# Nanobody variants against a BolA family transcriptional regulator

The target is a BolA family transcriptional regulator from a Marinimicrobia bacterium.

Target sequence: MLDQIEKQIRANLDVSHFEIRDDSEMHSGHSGNSSGGGHFTALIVSADFHGLPLLKRHRLVYHALGDLMGGSIHAFSMKTLTPDEIDSD

Starting nanobody, numbered sequentially along the chain: QVQLQESGGGLVQPGGSLRLSCAASGFNQNTLGMSWVRQAPGEGREWVSSIHFAFGRTYYADSVKGRFTIARDNVKNTLYLLMDSLKSDDTAVYYCARASENGRSTISWGQGTQVTVSS

Structure prediction before any mutation:
Amino acid sequence: MLDQIEKQIRANLDVSHFEIRDDSEMHSGHSGNSSGGGHFTALIVSADFHGLPLLKRHRLVYHALGDLMGGSIHAFSMKTLTPDEIDSD
Amino acid sequence: QVQLQESGGGLVQPGGSLRLSCAASGFNQNTLGMSWVRQAPGEGREWVSSIHFAFGRTYYADSVKGRFTIARDNVKNTLYLLMDSLKSDDTAVYYCARASENGRSTISWGQGTQVTVSS
């Protein structure tokens, strides 16, 4: 599942760095048999986020996930950065 | 205004152990992670290990895998490198640095700490 999410995002966004964790157990307390999909948390670094406020960045990611949202993915938490924002310090 | 200060180096026999420390300040919330990089005499820089802050994942060069352990104390903003089973090839100046994209080290370096492994 995690590899599928990364593949889907990279197919639609120019991603320079990607990390993801399955948080389903943490959010549901017994999500190992959840039928409603998983909970995921990701860090996504993409030049495609340049000039976009947070809401629009999240919309790009939801669009990239497509049918996975609401199916295999129940909740998707994310931190969305540009490459410049990582090196801003 | 990022400041990095390495310590804990020294002279050690082959098979010995050392723990390096890196005191770090001036990071922002978007810092990806930290790395250890080393430079042997007459050689270029070699990436050794990284830790990413988001989920605490660690990465190692093949040359140190199984012998070195990277760890971080989030409260003190201190990075550690536990070095076991040291070899003469580990002789180098060791630097801590901010990690770049793809989990590798990048540009901001401290002053370095010398590790010498000598029989």

All structures and outcomes here are computed predictions, not experimental measurements.

## The target's strands and C-terminal end

Ala54Phe, applied to the binder's CDR2, yields a tighter predicted binder. Alanine only grazes target Glu19 and Leu43, whereas phenylalanine lies against Thr41, Ala42, Leu43 and Lys79 on the target's strands, taking over the Ala42 contact from binder Phe55. The ring probably covers nonpolar surface that a methyl group cannot reach. The mutation enters the parent sequence, the best design so far, against which each new variant is compared.

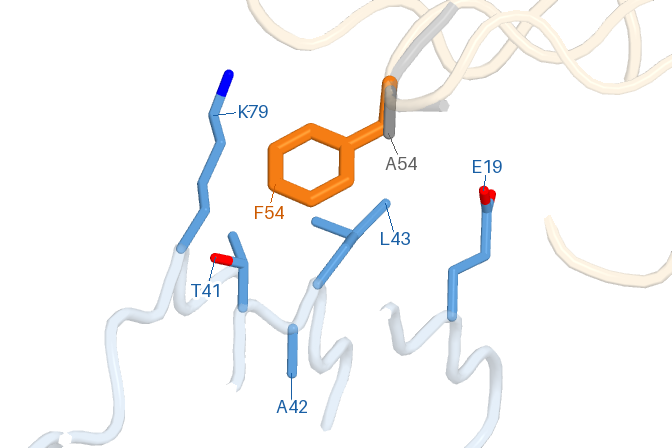
Ala54Phe is shown with the old side chain in gray, the new one in orange, and target Glu19, Thr41, Ala42, Leu43 and Lys79 in blue. Dashes in these pictures mark polar contacts in a single prediction; the discussion ignores those that don't recur across predictions.

Where Arg98Lys is made in CDR3, predicted affinity is preserved. In this parent sequence, arginine makes only glancing contact with target Asp87, and lysine similarly brushes target Ile86 through Asp89. Keeping a positive charge near this acidic end may be enough. Arg98 stays.

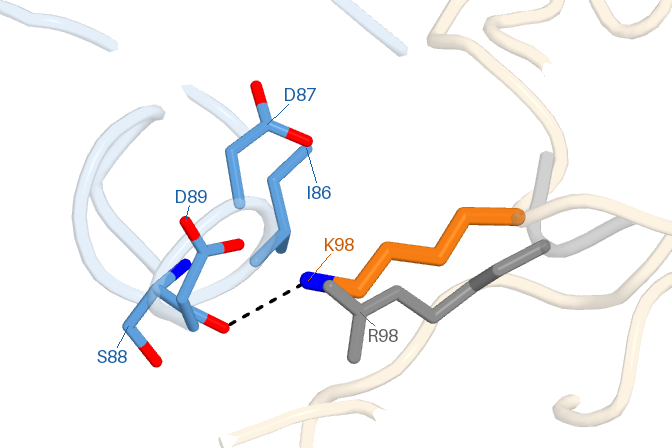
Arg98Lys is shown beside target Ile86, Asp87, Ser88 and Asp89.

The thing to know about Asn30Val, in CDR1, is that it greatly weakens the predicted interaction. Asparagine rests on target Leu81 and hydrogen-bonds to the backbone of target Glu85. Valine's side chain cannot form that bond, a plausible cause, though the variant has no reliable pose to inspect. Asn30 stays.

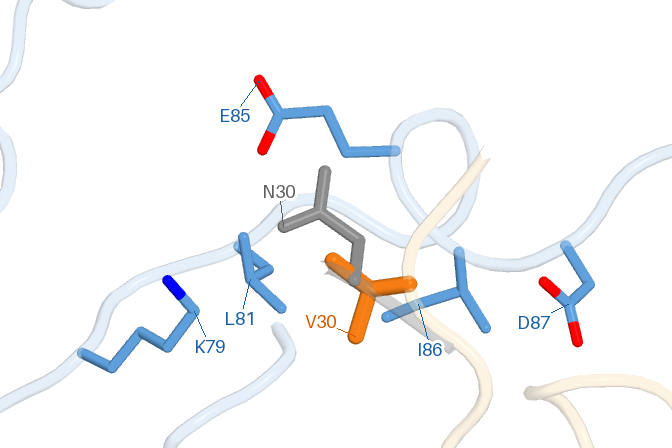
Asn30Val is shown with target Lys79, Leu81, Glu85, Ile86 and Asp87.

Predicted binding strength for the Arg57Pro variant is far lower than for the parent sequence. This CDR2 arginine hydrogen-bonds to the backbone of target Ile20, in a strand. Proline has no donor and may also distort the loop, but the complex cannot be modelled with confidence. Arg57 is retained.

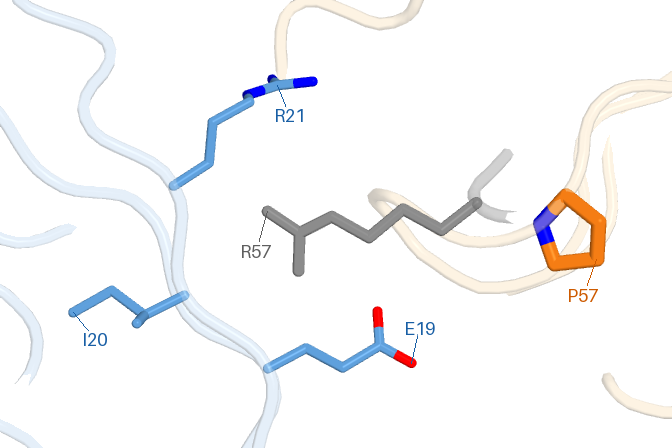
Arg57Pro is shown near target Glu19, Ile20 and Arg21.

## CDR3 and the target's C-terminal helix

The Glu101Ser variant is expected to bind more tightly than the parent sequence. Glutamate touches target Pro83 and hydrogen-bonds to target Ser16, while its backbone bonds to target His17. Serine instead sits against Pro83 and Ile86 of the target's helix and bonds to Asp87 through both side chain and backbone. Binder Asn30 also gains contact with target Ile86. A small, neutral hydrogen-bond donor probably suits this acidic helix better than another carboxylate. Ser101 is carried forward.

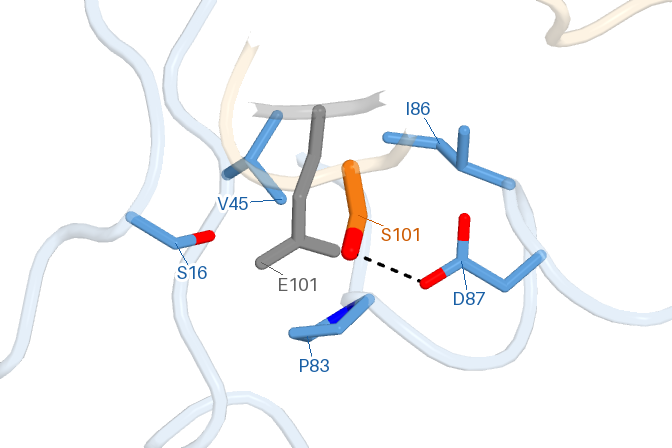
Glu101Ser is shown among target Ser16, Val45, Pro83, Ile86 and Asp87.

Ala99Leu, applied to CDR3, yields a binder computed to be tighter. Neither side chain touches the target consistently, but contacts appear elsewhere: binder Asn28 meets target Ile86, binder Leu32 meets target Val45, and the backbone of binder Asn102 bonds to target His17. The effect looks indirect, with the larger side chain perhaps settling the binding loops. Leu99 joins the parent sequence.

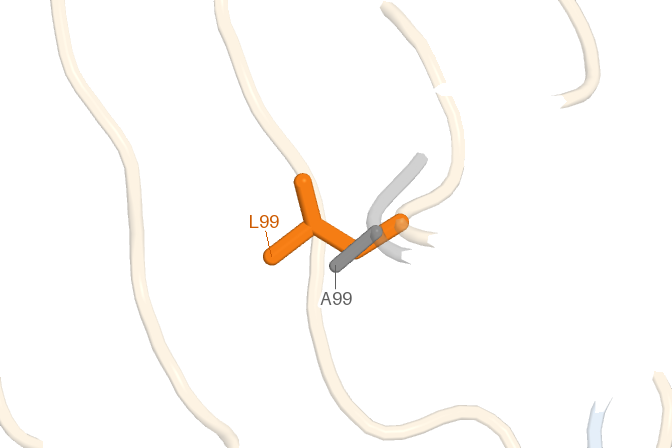
Ala99Leu is shown with no target residue close enough to draw.

## The strand face and the margins of CDR3

Where Phe54Trp is made, predicted affinity slips. Tryptophan keeps phenylalanine's contacts with target Leu43 and Lys79 but loses Thr41 and Ala42. The bulkier indole apparently cannot sit as snugly on these strands, so Phe54 remains.

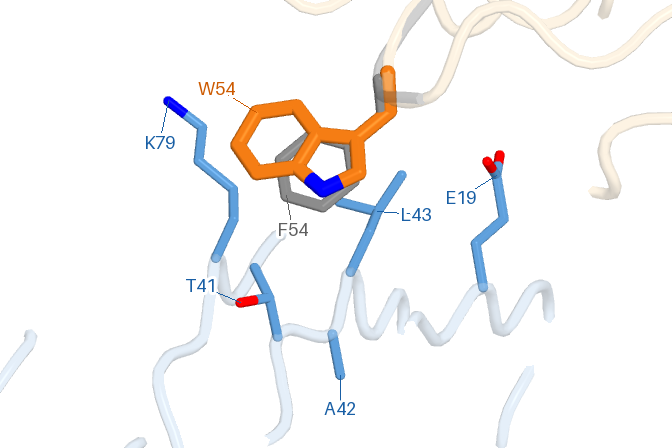
Phe54Trp is shown against target Glu19, Thr41, Ala42, Leu43 and Lys79.

The thing to know about Ile107Glu, in CDR3, is that it leaves the predicted interaction about the same. Isoleucine leans on target Asp87, while glutamate finds no lasting partner. Binder Leu32 loses target Val45 and binder Asn102 loses target His17, but the backbone of binder Ser101 gains a bond to target Ser16, which may compensate. The parent sequence keeps Ile107.

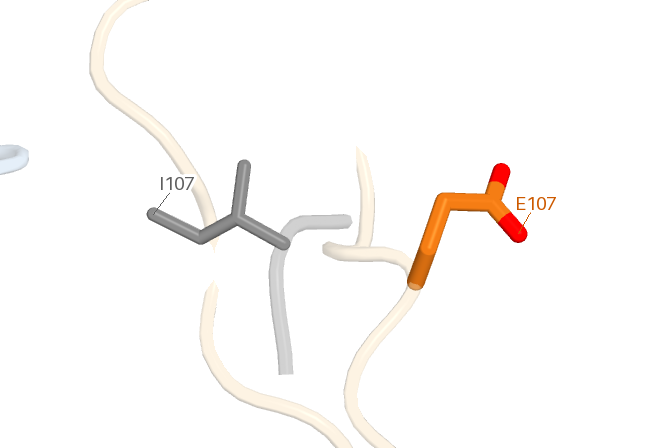
Ile107Glu is shown with the old binder laid onto the new pose and no target residue near enough to draw.

Computed binding strength for the Ser100Asn variant seems level with the parent sequence. Both residues merely skim target Ile86 and Asp87, suggesting a peripheral position. The backbone of binder Ser101 gains a bond to target Ser16, while binder Val2 and Ile107 lose target Asp89 and Asp87, respectively. Ser100 stays.

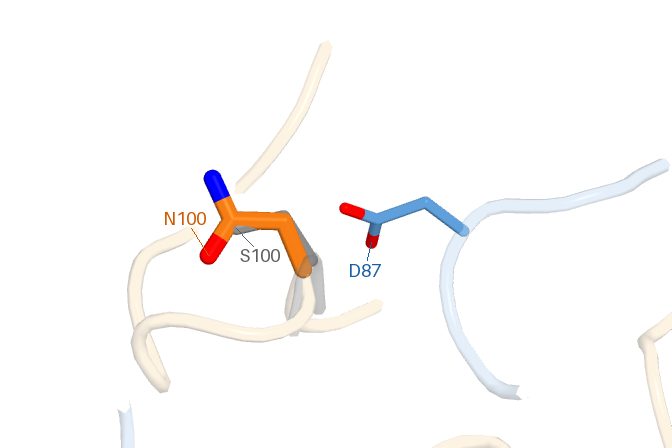
Ser100Asn is shown beside target Asp87.

## CDR3 and CDR1 around target Ile86

The Ser101Asn variant is expected to bind less tightly than the parent sequence. Asparagine touches target Pro83, Ile86 and Asp87 and keeps a side-chain hydrogen bond to Asp87, but its backbone bond is gone. Binder Asn28 loses its packing on target Ile86, binder Arg98 loses a bond to that residue's backbone, and binder Leu32 leaves target Val45. The longer side chain may push the loop out of position. Ser101 is retained.

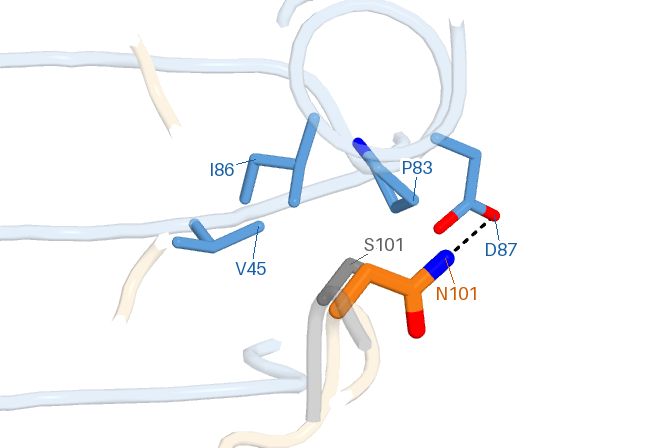
Ser101Asn is shown with target Val45, Pro83, Ile86 and Asp87.

Ser101Ile, applied to the same parent sequence, yields a looser predicted binder. Isoleucine packs more broadly, reaching target Ser16 and Val45 as well as Pro83, Ile86 and Asp87. It keeps the backbone bond to Asp87 but has no hydroxyl for the side-chain bond. Binder Asn30 trades its bond to target Glu85 for one to Lys79, and binder Asn28 and Leu32 lose target Ile86 and Val45, respectively. Extra packing apparently cannot replace serine's polar fit, and the mutation is dropped.

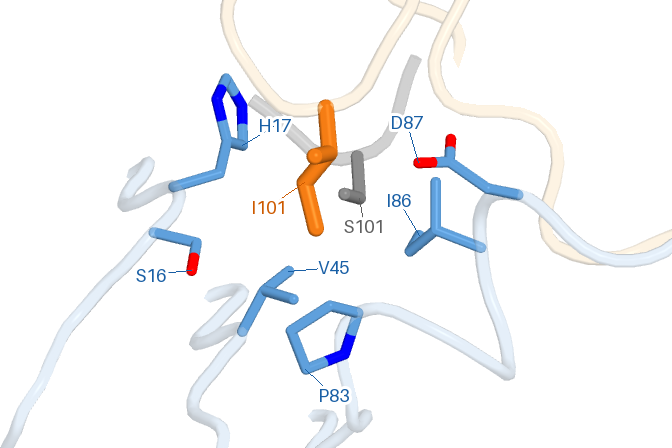
Ser101Ile is shown among target Ser16, His17, Val45, Pro83, Ile86 and Asp87.

Where Leu32Met is made in CDR1, modelled affinity holds. Leucine touches target His17, Val45 and Ile86, while methionine keeps only His17. Binder Asn28 and Arg98 also lose their contacts with target Ile86. The contacts do not explain why these losses cost so little. Leu32 stays.

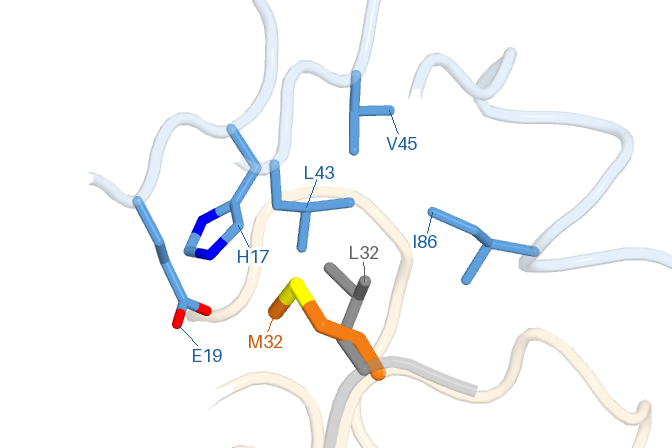
Leu32Met is shown with target His17, Glu19, Leu43, Val45 and Ile86.

The thing to know about Ser101Thr is that it weakens the predicted interaction. Threonine lies against target Pro83, Ile86 and Asp87 but, despite its hydroxyl, makes none of serine's hydrogen bonds to Asp87. Binder Val2, Asn28 and Leu32 lose target Asp89, Ile86 and Val45, respectively. The added methyl group may spoil the bonding geometry, consistent with every larger residue tried here faring worse than serine. Ser101 remains.

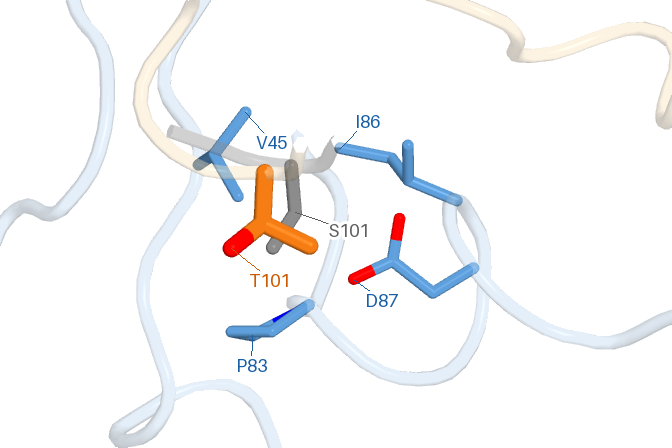
Ser101Thr is shown beside target Val45, Pro83, Ile86 and Asp87.

Predicted binding strength for the Asn28Arg variant seems level with the parent sequence. This CDR1 asparagine bonds to the backbones of target Glu85 and Ser88, touches Ile86, and bonds through its own backbone to Asp89. Arginine replaces all this with packing and a salt bridge to target Asp89, while binder Arg98 loses its own bridge to that residue. Binder Leu32 and Asn102 also lose target Val45 and His17, respectively. The salt bridge seems to change hands without a net gain, so Asn28 stays.

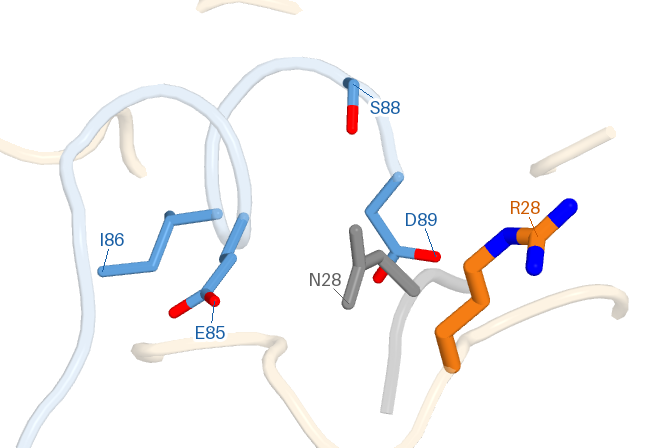
Asn28Arg is shown near target Glu85, Ile86, Ser88 and Asp89.

## CDR2 and CDR3 along the strands and acidic tail

The Phe54Asn variant is expected to bind less tightly than the parent sequence. Asparagine retains target Leu43 but gives up Thr41, Ala42 and Lys79. Binder Val2, Asn28 and Leu32 also lose packing against the target. Taken with alanine and tryptophan, this suggests that the patch prefers a nonpolar side chain of phenylalanine's size and shape. Phe54 is kept.

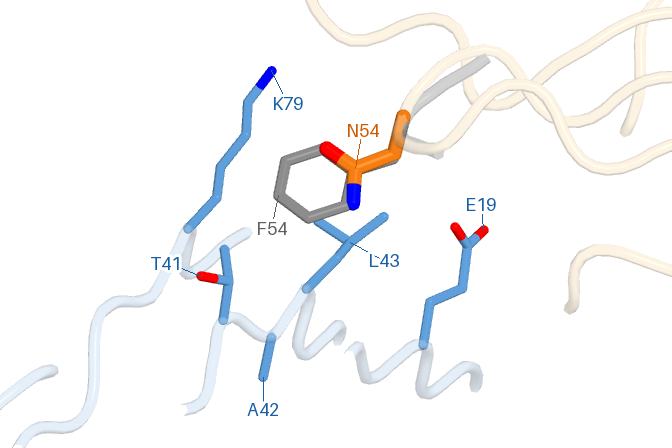
Phe54Asn is shown against target Glu19, Thr41, Ala42, Leu43 and Lys79.

Arg98Ala, applied to CDR3, yields a far looser predicted binder. In the current parent sequence, arginine bonds to the backbone of target Ile86 and forms a salt bridge with target Asp89. Alanine's side chain can do neither, and the variant gives no trustworthy pose. Other variants lose one or the other contact harmlessly, and lysine is tolerated in an earlier parent sequence, so a long, positive side chain may matter more than any single bond. Arg98 stays.

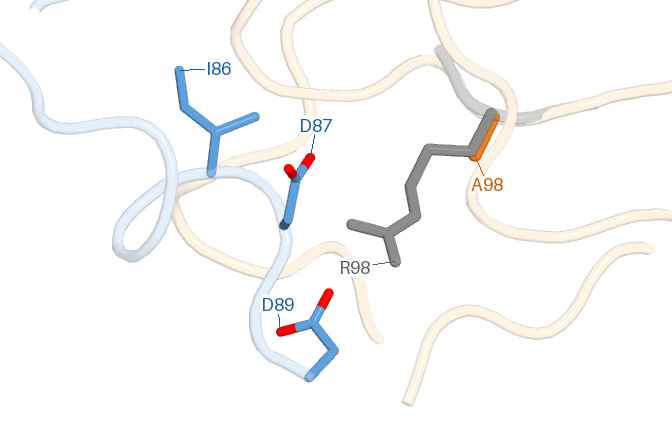
The Arg98Ala variant is laid onto the earlier design's pose, beside target Ile86, Asp87 and Asp89.

Where Asn102Gly is made in CDR3, predicted affinity slips. Asparagine's backbone bonds to target His17, while glycine holds no steady contact. Binder Asn28, Leu32 and Ile107 lose target Ile86, Val45 and Asp87, respectively. Each of these losses also occurs in a neutral variant, so none explains the result alone, and glycine's flexibility may contribute. Asn102 is retained.

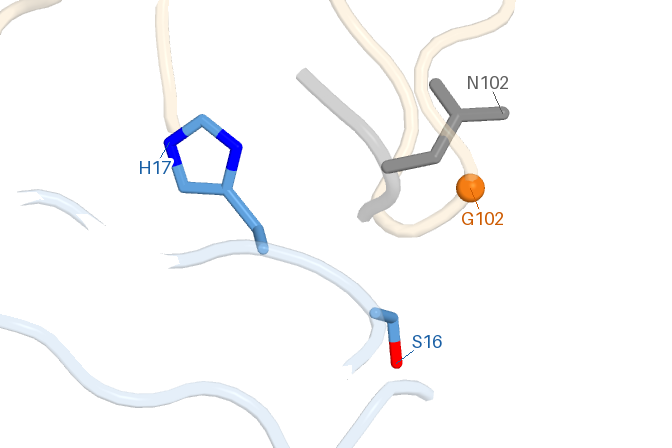
Asn102Gly is shown beside target Ser16 and His17.

## The whole interface

The best design carries Ala54Phe, Ala99Leu and Glu101Ser. It is predicted to bind far better than the starting nanobody, and its interface is modelled with confidence.

Final sequence: QVQLQESGGGLVQPGGSLRLSCAASGFNQNTLGMSWVRQAPGEGREWVSSIHFFFGRTYYADSVKGRFTIARDNVKNTLYLLMDSLKSDDTAVYYCARLSSNGRSTISWGQGTQVTVSS

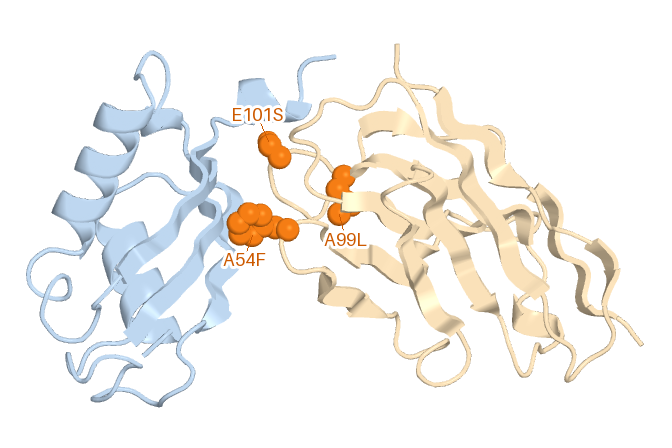
The final complex is shown with the target in pale blue, the binder in pale orange, and side chains that differ from the start as orange spheres.

On the target's strands, the predictions favor phenylalanine at binder position 54, covering target Thr41, Ala42, Leu43 and Lys79, and arginine at 57, bonding to the backbone of target Ile20. Binder Phe55 packs alongside but is untested. At the target's helix and acidic tail, they favor binder side chains that donate hydrogen bonds: asparagine at 30, a long, positive residue at 98, and a small serine at 101 that engages target Asp87. Leucine at binder position 99 and asparagine at 102 appear to help through loop shape, while positions 28, 32, 100 and 107 tolerate the one substitution tried at each, without gain.

The predictions disfavor a small, polar or oversized residue at binder position 54, residues bulkier than serine at 101, and glycine at 102. Above all, they disfavor valine at 30, proline at 57 and alanine at 98, each of which removes a side chain that bonds to the target's backbone.